# Side-chain preferences of a minibinder against MntR

The target is the transcriptional regulator MntR from Bacteroidota.

Target sequence: MITLTEENYLKALYRLSMGQEPVSVKSIAGLLDIKMPTVTSMVNKLAEKKLVRYEKYKAIELTERGKKAALHILRKHRLTELFLTQVMGLGWEEVHDIAEQVEHIQSERFFNRVDEMLGFPRFDPHGEPIPDASGKLPVMNAFPLSNGTPGKKYKLAGVLNHEPSFLTFLNSLQLALGTAIEIKQVQVFDASMEVVLNGKTKTVFSSLVCENLLVL

Starting binder sequence: MSPEEFRIIIELIEAAEEFVDTSPGSPRNRRAFRRLLRAFERFLRRFPDNENARRLLERLRRRYPRLL

Modelled complex:
């Protein structure tokens, strides 16, 4: 039986494992905003359950069982977000905290029914891949707009920053997944971009914005 | 999102989960269905312009008339 607290740690471990730095007690404590002794105690409990591998002087790693559990939690999270936006009409800036609570519901049947009702979706409202019922992720080829080429046109496929303030800023520009973005010019000194949105709206994106928009 | 709005949405999802997870037509399933309809009605009072939710509520009423 995996507890709610254990599920939060497994999800955090999965997200950190996608980064470039080794996963440590310190990085988990920072992500979850909790004290390091509490993290150490929980990591040892997860190791006893064979959900993580933890050795002194080595990175903390998910086992295959731990990774499967983390992907199962992410599936519930991402299906919930899509349900809230697509069916309940909530904004993509409003759904994260609800999904954080709902993902701990212990009902595979319920989430499989949500999956079916949504048409077995592959991506959530922010463009994140949704694990299928077996835990497999769809392939995502989108890349940051900051790596885009001046003169080329792209489509918004995802967003890396899910903070409500950032998503609300994007709403003010009427940006949504599928928005056409043409790079007109890149400023050398700060990497900001002049862009045209949907062929009509001219604006300037800071380098920070460009790094957080995933395009195809 | 306000705490009240958050609670309305959580309650709606919990009612939906109970409806899906109870045996169709059982007394518990009927209570879960009625709870779900009330949760939708409460949601629409708070968000009266949500046409997606309105259509879904009407579909639920039509699909399960024996549970009303």

All structures and outcomes here are computed, so prediction rather than experiment decides each verdict.

## The first helix and its hydrophobic face

The first candidate carries A16I, in the binder's first helix, where alanine only grazes target F110. Versus the working design, at this point the starting sequence, A16I is predicted to bind worse. Isoleucine reaches target F83 and F110, but binder F40 loses contact with target M88. A side chain branched so close to the backbone may fit awkwardly here, and alanine stays.

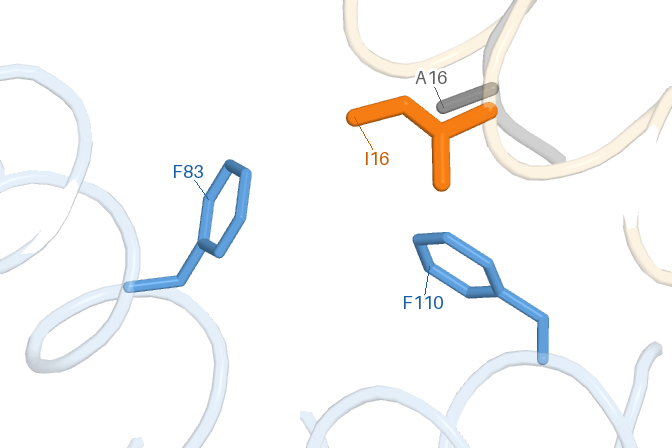
A16I is shown beside target F83 and F110, with the old side chain gray, the new one orange and target residues blue. Throughout, dashed lines are the polar contacts of just the one model drawn; some don't hold up in repeat predictions, and the text doesn't count them.

I13A/F43N replaces an isoleucine resting on target V102 and F110 and a second-helix phenylalanine resting on target M88. As a variant of the working design, it is a far weaker predicted binder. The model cannot place it reliably on the target. Loss of hydrophobic surface is a plausible cause, though neither mutation can be blamed alone.

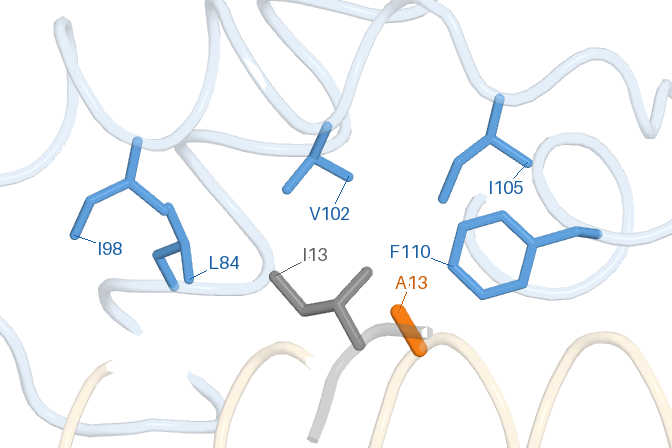
I13A is shown among target L84, I98, V102, I105 and F110.

F6I removes a first-helix ring that lies across target D97, I98 and Q101. The modelled complex is likely about as tight as with the working design. Isoleucine keeps only the I98 contact, and binder M1 loses its own contact with that residue. The ring's wider reach appears dispensable, but with nothing gained, F6 stays.

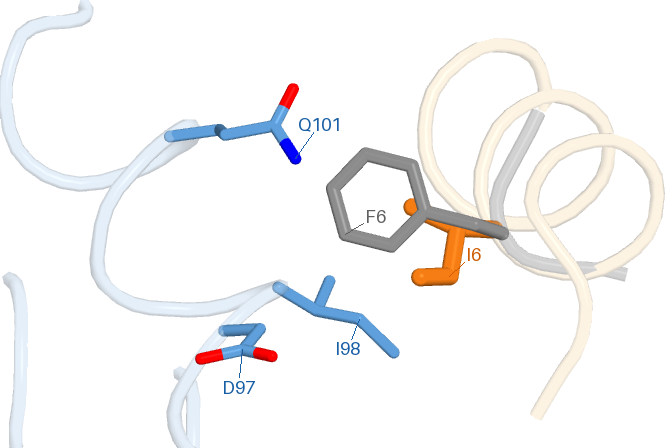
F6I is shown with target D97, I98 and Q101.

L12R puts arginine in place of a first-helix leucine that leans on target M88. By the model's reckoning, this variant is a far weaker binder than the working design. No dependable bound arrangement emerges, so its contacts are unknown. A charged group is probably costly to accommodate beside the nonpolar methionine, and leucine is retained.

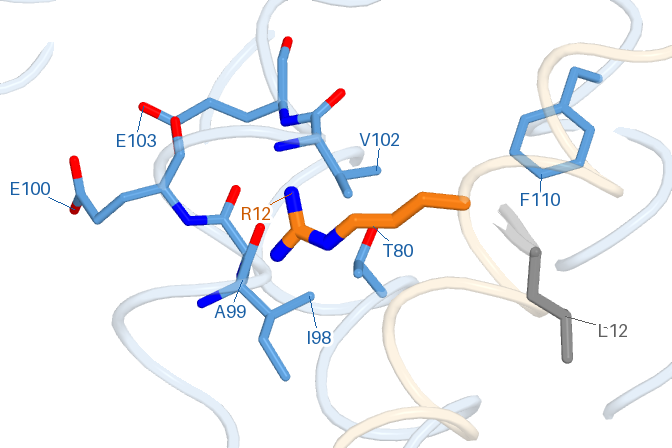
L12R is overlaid on the working design's pose, with target residues including T80, I98, V102 and F110.

D21N exchanges an acid for an amide late in the first helix, where aspartate hydrogen-bonds to target S107. With this mutation, predicted binding suffers greatly. Asparagine keeps the bond, and binder N50 gains one to the backbone of target V87, while binder F6 and F40 lose target D97 and M88, respectively. These shifts do not readily explain so large an effect. The negative charge may matter, perhaps because target R109 is nearby, and D21 stays.

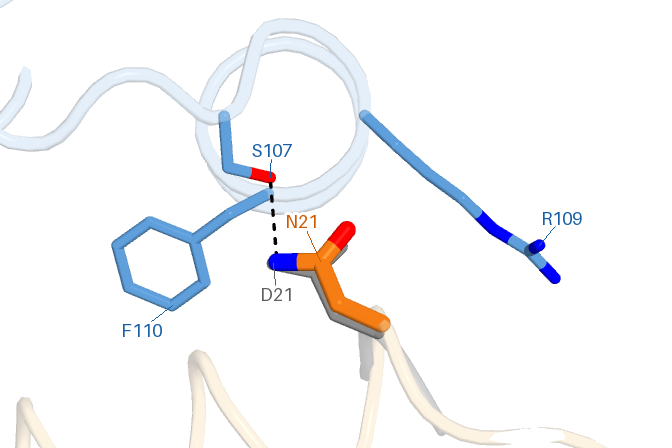
D21N is shown with target S107, R109 and F110.

I13F introduces an aromatic ring where isoleucine meets target V102 and F110. Versus the working design, I13F is predicted to bind better. Phenylalanine keeps both contacts and adds target T80, F83 and L84, although binder M1 loses target E94 and binder I9 loses target L90. The ring seems to fill a largely hydrophobic pocket between target helices that isoleucine only partly occupies. I13F is carried forward.

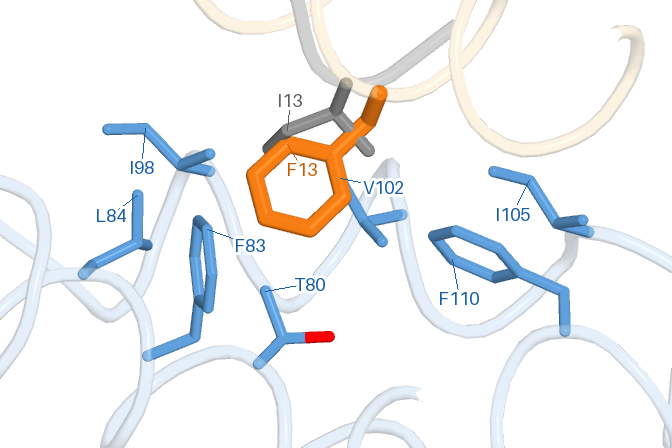
I13F is shown among target T80, F83, L84, I98, V102, I105 and F110.

## Around target M88 and I98

N50T/A53Q alters a binder loop asparagine that hydrogen-bonds to the backbone of target M88 and a third-helix alanine that just brushes target V87. As a variant of the working design, it is expected to be a far weaker binder. Its position on the target is too uncertain to assign contacts. Threonine may fail to make the bond, or glutamine may crowd a close approach, and the pair is discarded with the cause unresolved.

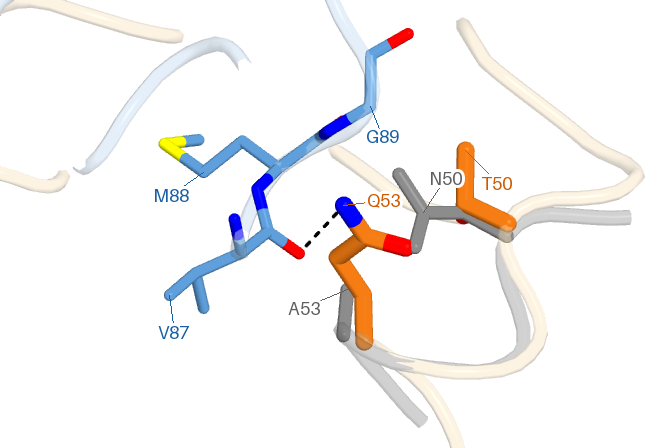
N50T/A53Q is shown beside target V87, M88 and G89.

F6L/L12M replaces both the ring lying on target D97, I98 and Q101 and the leucine touching target M88. The modelled complex is likely looser than with the working design. Binder L6 retains only I98, while M12 still meets M88. Binder N52 trades its hydrogen bond to the backbone of target Q86 for contact with M88. The earlier tolerance of F6I casts some suspicion on the flexible methionine, but neither mutation is tested alone, and neither is kept.

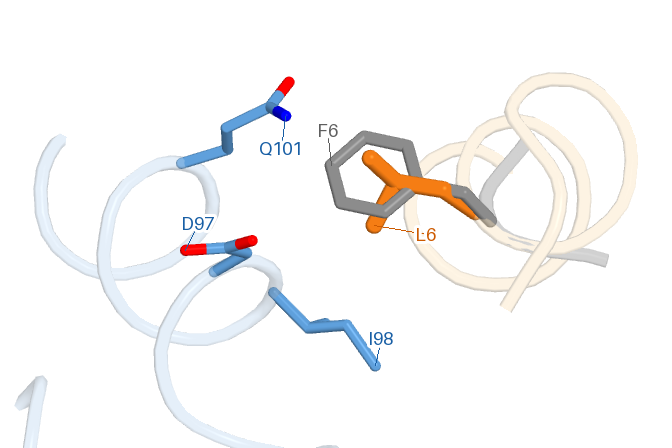
F6L is shown with target D97, I98 and Q101.

## The surface near target I105

E17A shortens a first-helix glutamate that lies against target I105, S107 and F110. By the model's reckoning, the E17A variant is a stronger binder than the working design. Alanine touches only F110, but binder I10 now reaches target I98, and binder N52 gains a hydrogen bond to the backbone of target V87. Removing a charge from a mostly nonpolar surface probably lowers the cost of shedding water, and alanine also suits a helix. E17A joins I13F in the working design.

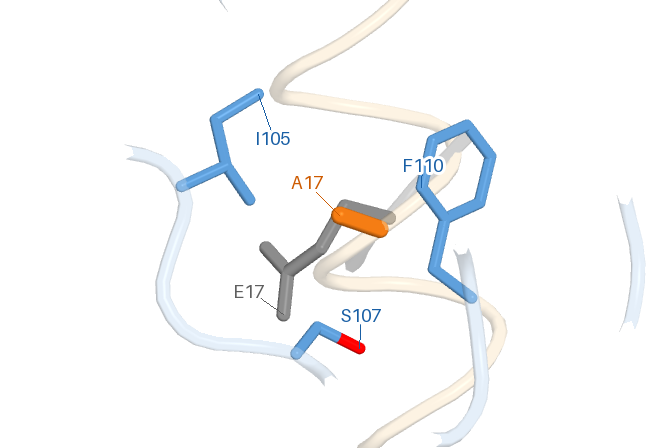
E17A is shown with target I105, S107 and F110.

E14Y replaces another first-helix glutamate that contacts target I105. Here predicted binding is essentially unaffected. Tyrosine meets the same residue, and the bond from binder N52 to target V87 disappears. The ring finds no new partner, which suggests a peripheral position, and E14 stays.

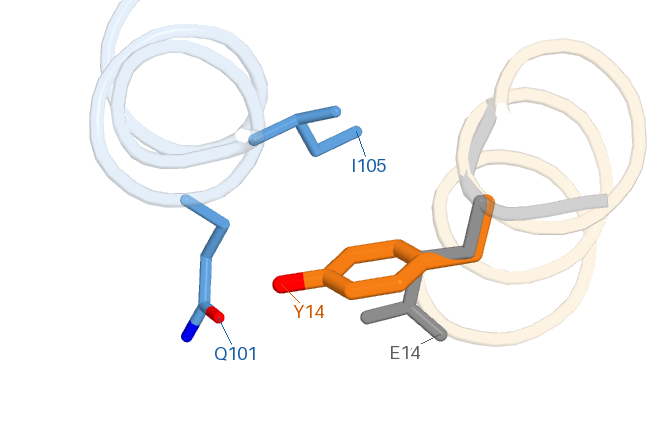
E14Y is shown beside target Q101 and I105.

## The target segment from V87 to L90

N50V/R63D changes the loop asparagine bonded to the backbone of target M88, together with a third-helix arginine that has no consistent target contact. Versus the working design, the pair is predicted to bind better. Valine rests against M88 in place of the bond, and D63 likewise lacks a steady partner. Binder I9 and F43 pick up target L90 and binder L12 picks up M88, while the I10 contact and N52 bond gained with E17A are lost.

Closer nonpolar packing around M88 and L90 may account for the gain, although a longer-range effect of the charge reversal cannot be excluded. Both mutations are carried forward.

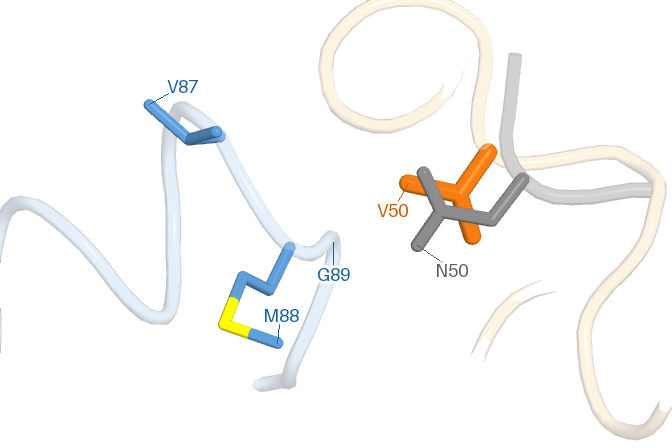
N50V is shown beside target V87, M88 and G89.

F43Y adds a hydroxyl to the second-helix ring that now covers target M88 and L90. As a variant of the working design, it is predicted to be about equally effective. Tyrosine preserves both contacts and hydrogen-bonds to the M88 backbone. That bond may merely repay the cost of taking the hydroxyl out of water, and F43 stays.

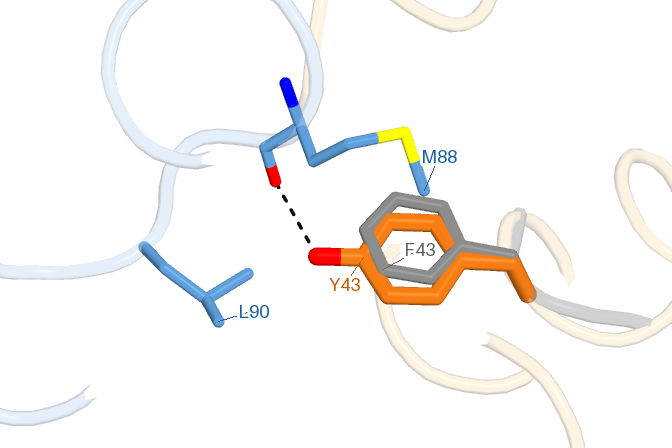
F43Y is shown with target M88 and L90.

I10L/V50A changes a first-helix isoleucine touching target Q101 and the loop valine touching target M88. The modelled complex is likely little different in strength from that of the working design. Leucine keeps Q101, whereas alanine scarcely reaches M88, and binder F47 takes over from I9 and F43 at target L90. Valine's bulk thus seems inessential, unless leucine compensates for its loss. The pair is not adopted.

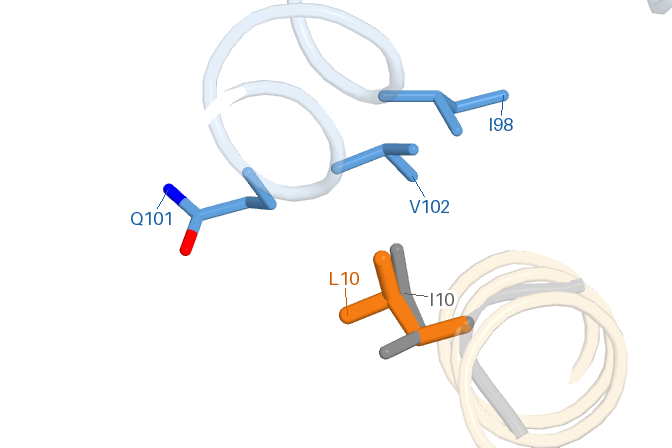
I10L is shown with target I98, Q101 and V102.

## Target F110 and the adjoining pocket

V20R replaces a first-helix valine that sits against target R109 and F110 and hydrogen-bonds to R109 through its backbone. With this mutation, predicted binding suffers severely. Arginine keeps the two packing contacts but loses the bond and brings its positive charge against target R113, while binder F43 loses target L90. Repulsion from this basic patch is the likely reason, and valine is retained.

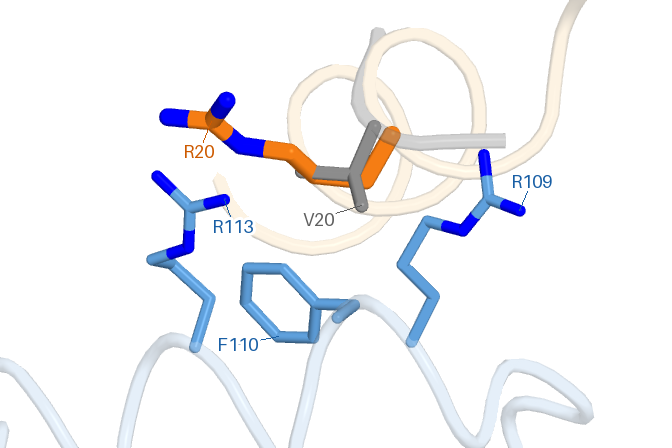
V20R is shown with target R109, F110 and R113.

A16Y enlarges an alanine that by now sits against target F110. Versus the working design, A16Y is predicted to bind about equally well. Tyrosine also contacts only F110, so its extra bulk may point away from the interface. Size alone therefore seems not to explain the A16I result, although the surrounding binder residues have since changed. Alanine stays.

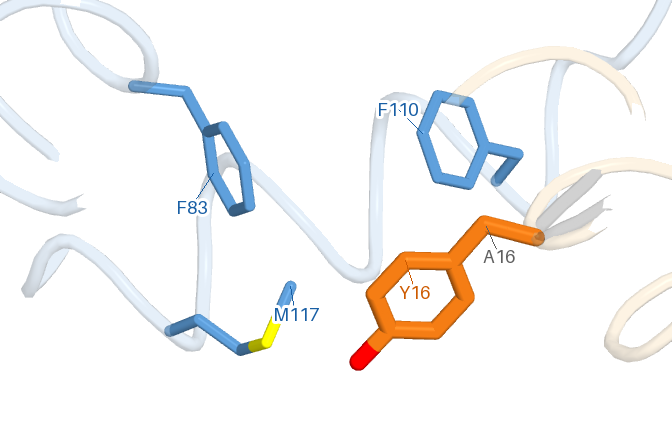
A16Y is shown with target F83, F110 and M117.

I10H/F13Y alters the isoleucine touching target Q101 and the phenylalanine enclosed by target T80, F83, L84, V102 and F110. As a variant of the working design, it is a weaker predicted binder. Histidine shifts to target I98 and V102. Tyrosine hydrogen-bonds to T80 and adds target I105 and F111, but leaves L84. Among other rearrangements, binder I9 and F43 lose target L90, and binder E5 approaches the similarly charged target E94. Burying two more polar side chains may cost more than one bond returns, but their effects cannot be separated, and neither is kept.

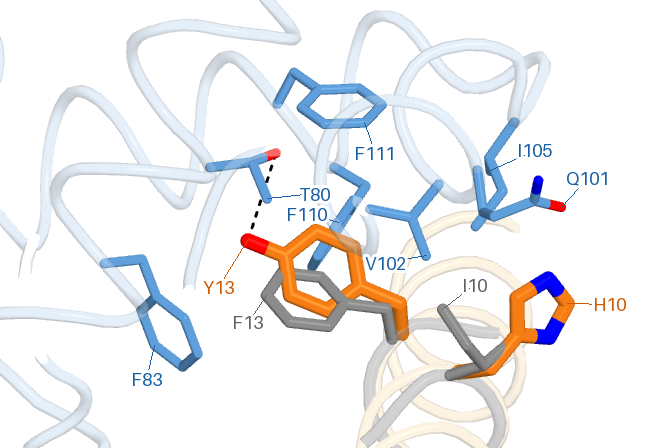
I10H/F13Y is shown among target T80, F83, Q101, V102, I105, F110 and F111.

## What MntR favors in a binder

The best design overall carries I13F/E17A/N50V/R63D. It is predicted to bind far better than the starting design, and its interface is modelled with confidence.

Final binder sequence: MSPEEFRIIIELFEAAAEFVDTSPGSPRNRRAFRRLLRAFERFLRRFPDVENARRLLERLRRDYPRLL

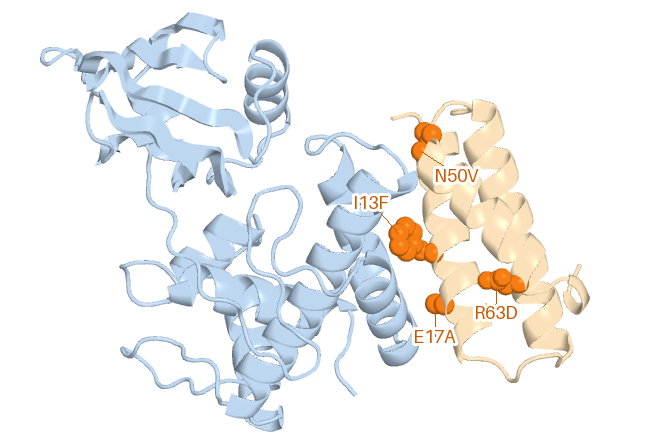
The final complex is shown with the target pale blue, the binder pale orange and the side chains of I13F/E17A/N50V/R63D as orange spheres.

The predictions favor a largely nonpolar first helix, with phenylalanine at binder position 13 filling the pocket formed by target T80, F83, L84, V102 and F110. Against target F110, they favor alanine over glutamate at position 17, accept alanine or tyrosine at 16, and prefer valine to arginine at 20. Beside target S107, position 21 does much better as aspartate than as asparagine.

Around target M88 and L90, the favored design offers a hydrophobic cluster of binder I9, L12, F43 and V50, while binder N52 and A53 hydrogen-bond to the backbone of target Q86 and V87. Binder positions 6, 14 and 43 each tolerate a substitution without benefit, as do 10 and 50 together.

The predictions argue against arginine at 12 or 20, isoleucine at 16 and neutralizing D21. They also disfavor I13A/F43N, N50T/A53Q, F6L/L12M and I10H/F13Y, each judged only as a pair. An added contact or hydrogen bond does not by itself improve predicted binding: every gain here includes a nonpolar side chain placed against a mostly nonpolar part of MntR.